The binder, a nanobody, covered a largely hydrophobic surface of its target, a DUF551 domain-containing protein from Enterobacterales. This surface combined the side chains of several strands with a proline-rich stretch near the C-terminus. Structures and outcomes alike were computed rather than measured, and every statement about binding rests on a prediction for the interface.

Target sequence: MKWIKCSDRMPDINTWVLVAIGGRVVISANYRQWEGAKTEKGRAPRFKDLRGIIRGVTHWMPLPEPPSE

Starting nanobody, numbered sequentially along the chain rather than by an antibody scheme: QVKLEESGGGLVQAGGSLRLSCAASERIPNLILMAWFRQAPGAEREFVAVIMWSDGSTYYADSVKGRFTISRDNAKVTVYLQMNNLKREDTAVYFCAVSRWVRRGGKPEPYAYWGQGTQVTVSS

At the start, the binder's CDR3 lay against target W16, I27, S28 and the stretch from L63 to E69, with binder W101 spanning much of this area. CDR1 and CDR2 reached target W3, L18, P64 and P67. In the framework, binder F37 and F47 met target I27 and V25, and binder E44 formed a salt bridge with target R24. Each mutant was made from the running best, initially this design, and compared with it.

## Mutant 1: Y59->N

Upon Y59->N in CDR2, the complex with the target was predicted to form less readily. The tyrosine had rested against target W3, whereas the asparagine mutant could not be placed reliably. A small amide probably could not replace the broad surface of an aromatic ring, and tyrosine stayed.

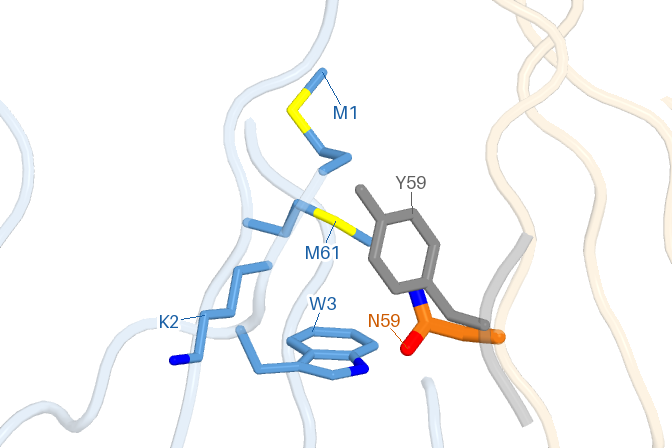
Y59->N near target M1, W3 and M61, with the old side chain in gray, the new one in orange and target residues in blue. Dashes in these pictures mark polar contacts in a single prediction; the description keeps to bonds found in a majority of the models.

## Mutant 2: A112->E

A112->E in the binder's CDR3 was expected to raise affinity for the target. Alanine had touched only target I27. Glutamate kept that contact and reached target S28, forming a hydrogen bond, while binder S99 also gained a hydrogen bond to S28. The longer side chain apparently supplied a polar partner for the serine without giving up packing. This mutant became the running best.

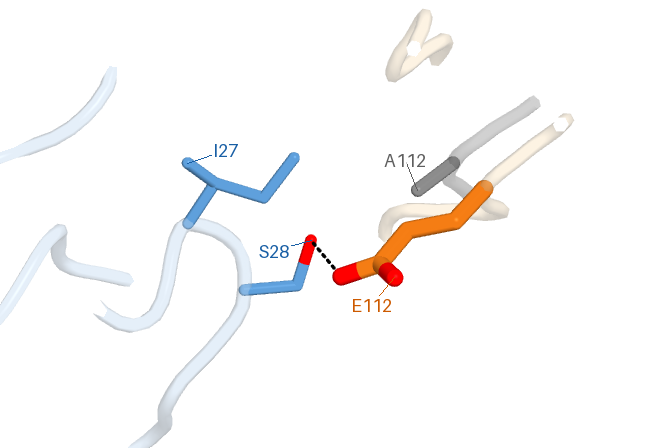
A112->E beside target I27 and S28.

## Mutant 3: P110->T

Predicted binding with P110->T worsened sharply. This CDR3 proline had nestled against target W16, S28 and L63, and threonine left the binding orientation uncertain. Proline restrains the backbone and offers a compact nonpolar ring, either of which may have mattered. It was retained.

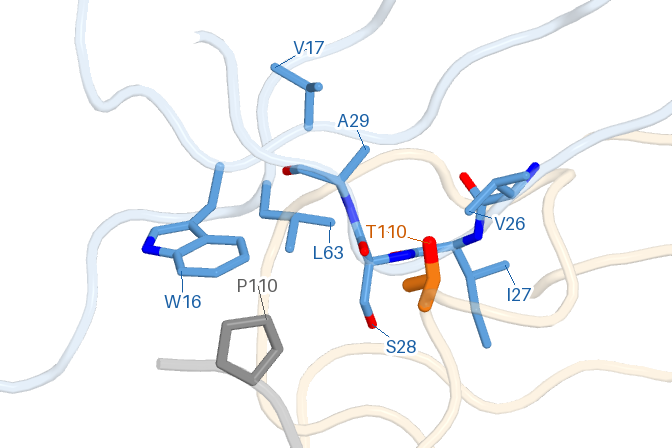
P110->T overlaid on the earlier design's pose, near target W16, S28 and L63.

## Mutant 4: R103->I

For binding to the target, R103->I was predicted to be highly detrimental. In the running best, this CDR3 arginine only brushed target P67, S68 and E69, yet the mutant had no dependable pose. Such light contacts did not explain the size of the loss, although a positive charge may have suited the acidic end of the target. The mutation was discarded.

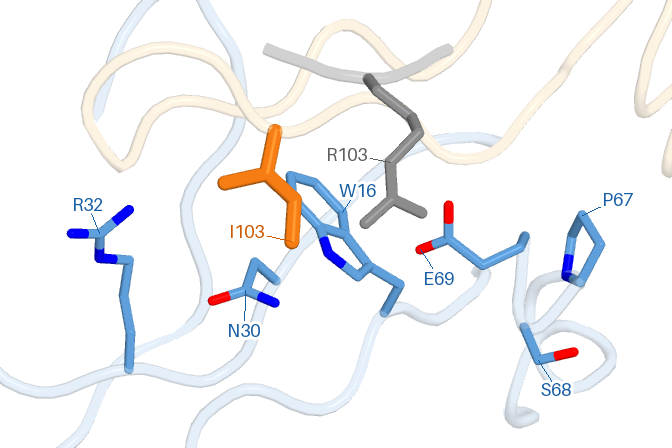
R103->I overlaid on the earlier design's pose, near target P67, S68 and E69.

## Mutant 5: N30->G

Upon N30->G in CDR1, the modelled complex formed less readily. Asparagine had leaned on target P67, while glycine made no lasting contact with the target. Removing the side chain probably cost packing at the rim and may have loosened the loop, so asparagine was kept.

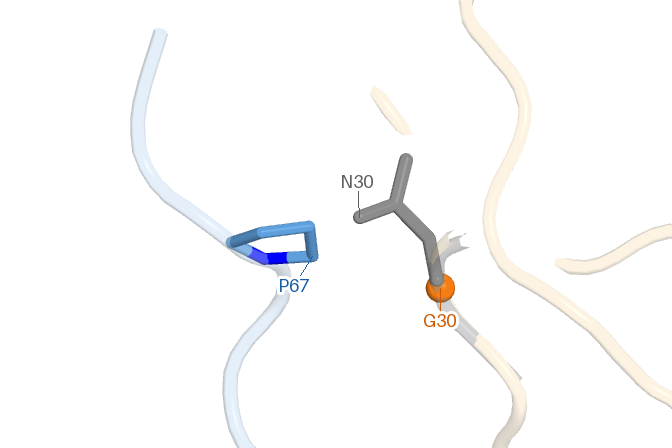
N30->G beside target P67.

## Mutant 6: V50->W

V50->W in the binder's CDR2 was expected to lower affinity for the target greatly. Valine had just grazed target L18, which might have suggested room to grow. With tryptophan, however, no trustworthy complex emerged. The rigid indole was probably too bulky for the space, and the mutant was set aside.

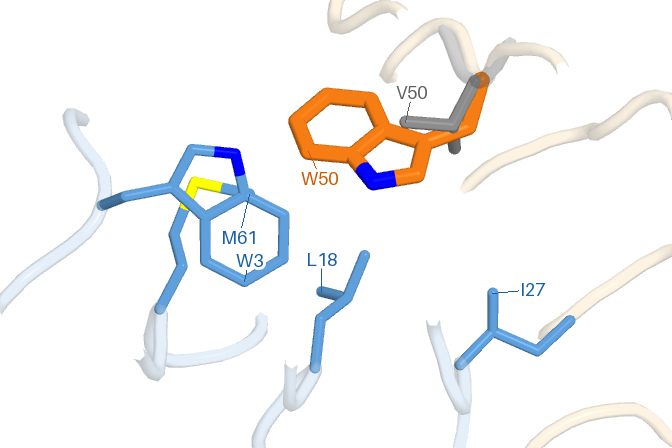
V50->W overlaid on the earlier design's pose, near target W3, L18, I27 and M61.

## Mutant 7: E109->D

Computed binding with E109->D worsened markedly. This CDR3 glutamate had lain against target W16, and the aspartate mutant lacked a well-defined pose. Because the charge was unchanged, length was the likelier issue: the extra methylene of glutamate can cover an indole while holding the carboxylate farther out. Glutamate remained.

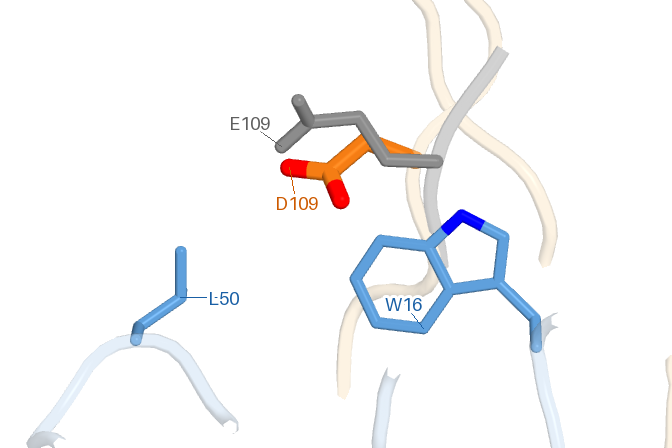
E109->D near target W16 and L50.

## Mutant 8: R103->L

For predicted binding to the target, R103->L was strongly detrimental. The arginine's faint contacts with target P67, S68 and E69 again gave way to an uncertain pose. Leucine lacks the branch next to the backbone that isoleucine has, so that feature alone could not account for both results. Loss of arginine's charge or reach was a more plausible common cause, and arginine stayed.

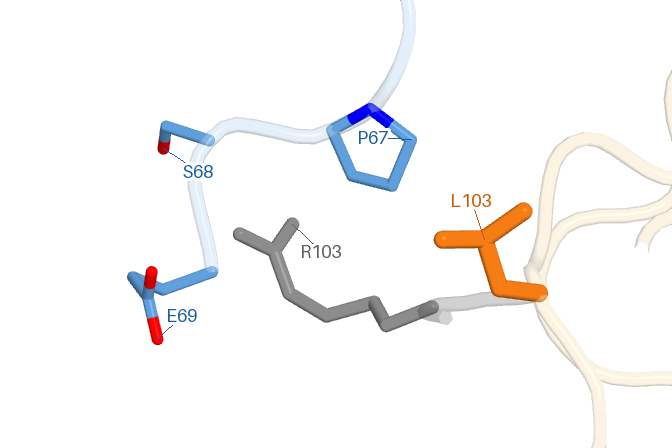
R103->L overlaid on the earlier design's pose, near target P67, S68 and E69.

## Mutant 9: P110->I

Upon P110->I, the complex was predicted to form far less readily. The proline's fit against target W16, S28 and L63 was replaced by no reliable arrangement. A nonpolar side chain thus did not succeed where threonine had failed, suggesting that CDR3 needed the shape or backbone restraint of the ring. Proline was again retained.

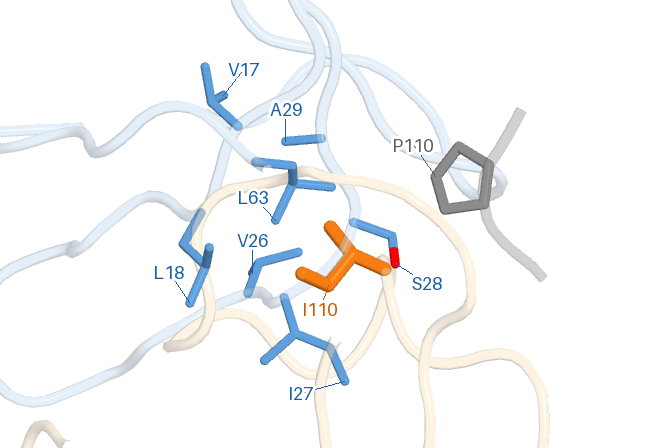
P110->I overlaid on the earlier design's pose, near target L18, I27, S28 and L63.

## Mutant 10: L33->M

L33->M in the binder's CDR1 was expected to lower affinity for the target. Both side chains packed against target L18 and I27, but the mutant lost the hydrogen bond from binder S99 to target S28. Flexible methionine may have fitted this patch less snugly than leucine, though the unchanged partners left the cause unclear. The mutation was dropped.

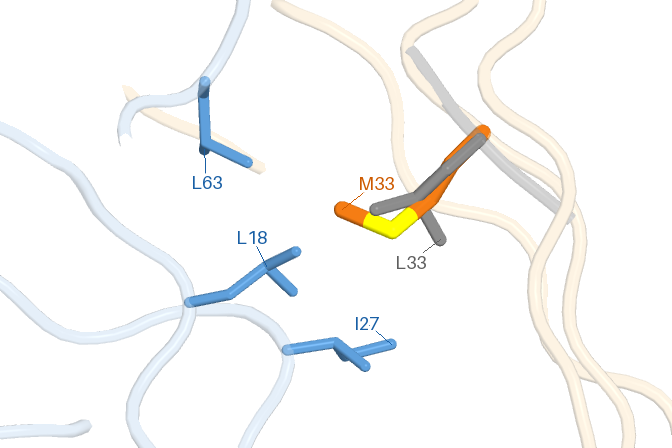
L33->M near target L18, I27 and L63.

## Mutant 11: I32->H

Modelled binding with I32->H worsened greatly. This CDR1 isoleucine had sat against target L63 and P64, and the histidine mutant could not be positioned with confidence. A flat, polar imidazole was presumably a poor match for these aliphatic neighbors. Isoleucine was kept.

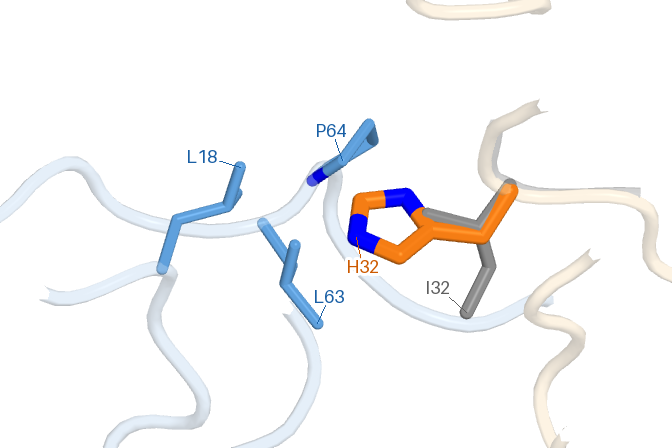
I32->H overlaid on the earlier design's pose, near target L18, L63 and P64.

## Mutant 12: S54->E

For binding to the target, S54->E was computed to be very detrimental. The CDR2 serine had made only glancing contact with target P64, and glutamate left the pose unresolved. That contact explained little, but a larger, negative side chain may have been unwelcome beside a proline and near the acidic target tail. Serine remained.

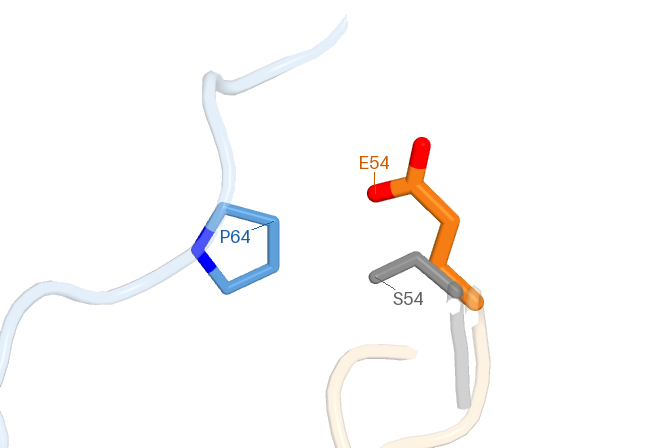
S54->E beside target P64.

## Mutant 13: V50->I

Upon V50->I, the complex was predicted to form more readily. Valine had skimmed target L18 alone, whereas isoleucine lightly touched L18, V25 and I27. One added methylene probably filled spare room without the crowding suspected for tryptophan. The gain came even though binder S99 lost its hydrogen bond to target S28, so losing that bond did not by itself decide an outcome. This mutant, which also carried E112, became the running best.

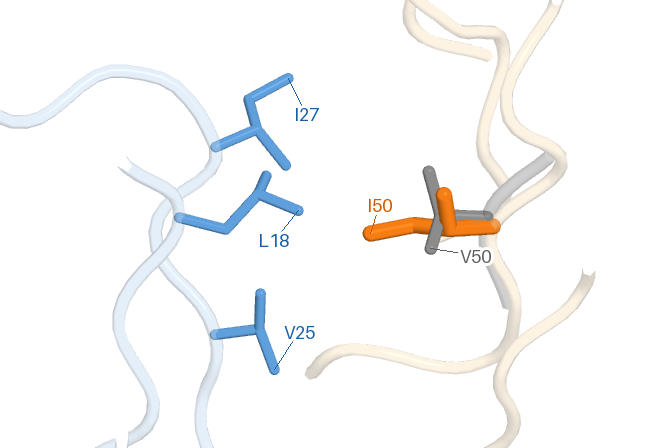
V50->I near target L18, V25 and I27.

## Mutant 14: I50->Y

I50->Y in the binder was expected to lower affinity for the target substantially. Isoleucine's light contacts with target L18, V25 and I27 gave way to a poorly defined complex. Together with the tryptophan mutant, this suggested a space suited to a modest aliphatic group and too tight for an aromatic ring. Isoleucine stayed.

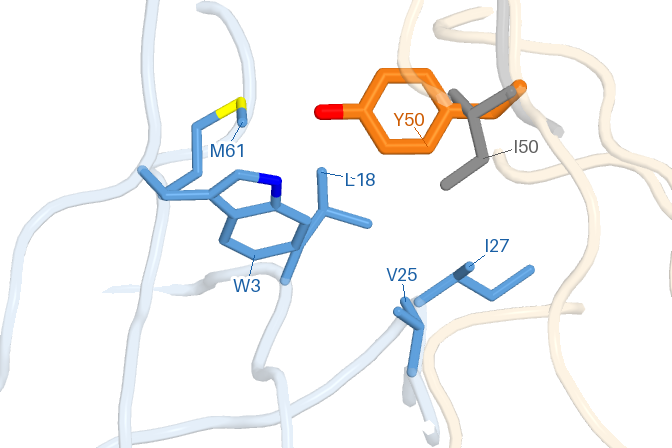
I50->Y overlaid on the earlier design's pose, near target L18, V25 and I27.

## Mutant 15: S99->N

Predicted binding with S99->N improved. In the running best, this CDR3 serine scarcely reached target I27 and S28. Asparagine packed against I27 and formed hydrogen bonds to the I27 backbone and to S28. Its amide extends farther than a hydroxyl and can both donate and accept, which probably suited these polar groups. N99 joined I50 and E112 in the new running best.

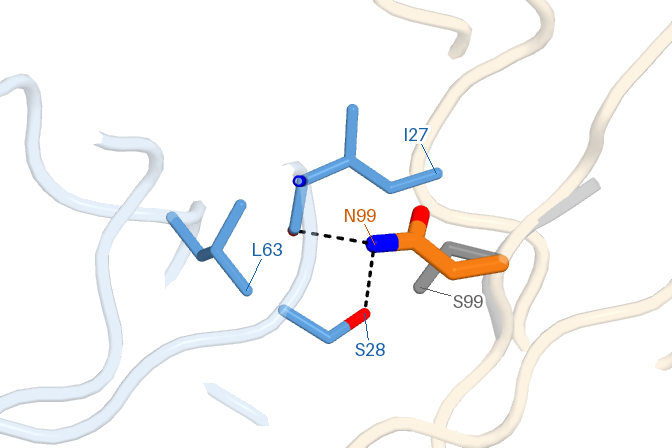
S99->N near target I27, S28 and L63.

## Mutant 16: N99->Y

For binding to the target, N99->Y was predicted to be severely detrimental. Tyrosine touched target S28 but lost the asparagine's hydrogen bonds and its packing on I27. Binder E112 also lost its contact with I27 and its hydrogen bond to S28, and binder I32 parted from target L63. The large ring appeared to disturb its neighbors as well as its own site, and it was rejected.

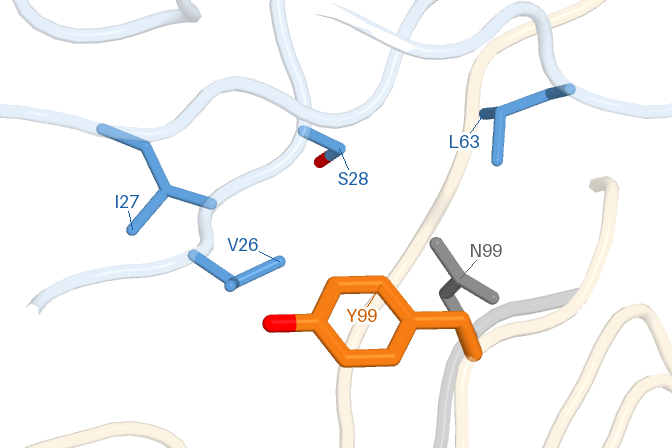
N99->Y near target V26, I27, S28 and L63.

## Mutant 17: E112->D

Upon E112->D, the computed complex formed much less readily. Aspartate still met target I27 but, unlike glutamate, neither packed against nor hydrogen-bonded to S28. Like the original alanine, it was probably too short to reach the serine, and negative charge alone did not suffice. Glutamate was retained.

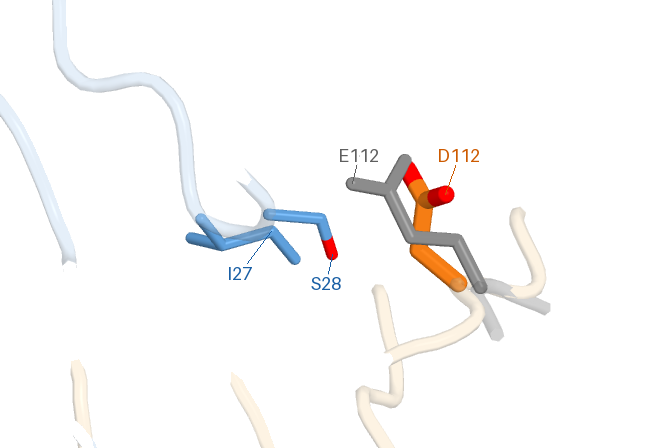
E112->D beside target I27 and S28.

## Mutant 18: Y59->D

Y59->D in the binder was expected to lower affinity for the target. In the running best, the tyrosine lay against target M1 and M61 and hydrogen-bonded to the M1 backbone. Aspartate instead formed a hydrogen bond to target W3. Binder I50 gained packing on target M1 and L18, and binder M52 on M1. However, binder L33 lost target L18, binder N99 no longer packed on target I27, and the salt bridge from binder E44 to target R24 broke. As with asparagine, a short polar group seemed a poor substitute for the ring, and tyrosine stayed.

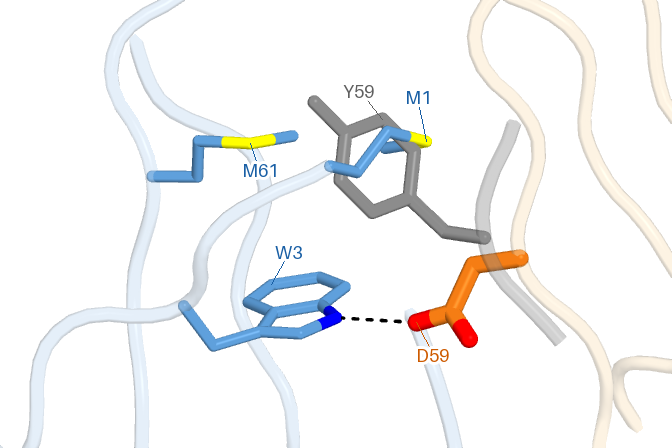
Y59->D near target M1, W3 and M61.

## What the target favored

The best design overall was mutant 15, carrying V50->I + S99->N + A112->E. It was predicted to bind far better than the starting nanobody, although its modelled interface was only moderately confident.

Final sequence: QVKLEESGGGLVQAGGSLRLSCAASERIPNLILMAWFRQAPGAEREFVAIIMWSDGSTYYADSVKGRFTISRDNAKVTVYLQMNNLKREDTAVYFCAVNRWVRRGGKPEPYEYWGQGTQVTVSS

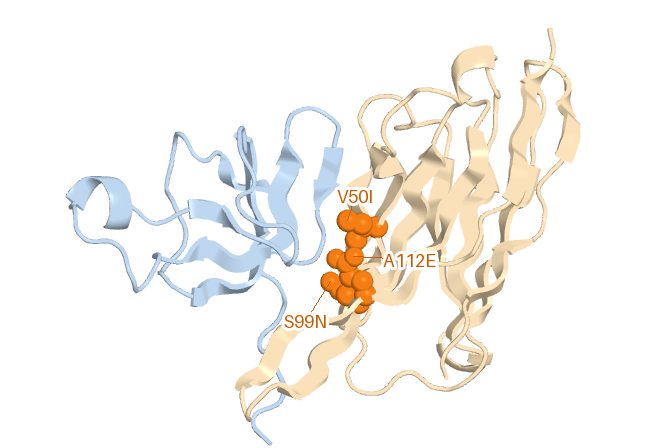
The whole final complex, with the target in pale blue, the binder in pale orange and the side chains that differ from the start as orange spheres.

The predictions favored close-fitting aliphatic side chains on the target's hydrophobic face: binder L33 and I50 near target L18 and I27, and binder I32 against target L63 and P64. Around target I27 and S28, they favored polar groups of the right reach, namely asparagine at binder position 99 and glutamate at 112. Target W16 was best served by binder E109 and P110, target M1 and M61 by binder Y59, and the target's tail by binder N30, R103 and a small S54. Binder W101, F37, F47, M52, P108 and E44 also contributed contacts, but were never varied.

The predictions disfavored aromatic bulk at binder positions 50 and 99, histidine at 32, methionine at 33 and glutamate at 54. They also argued against shortening the side chains at 30, 59, 109 or 112, and against giving up the proline at 110 or exchanging R103 for an aliphatic residue. The modelled gains all came from modestly lengthening small side chains that already lay close to the target's strands.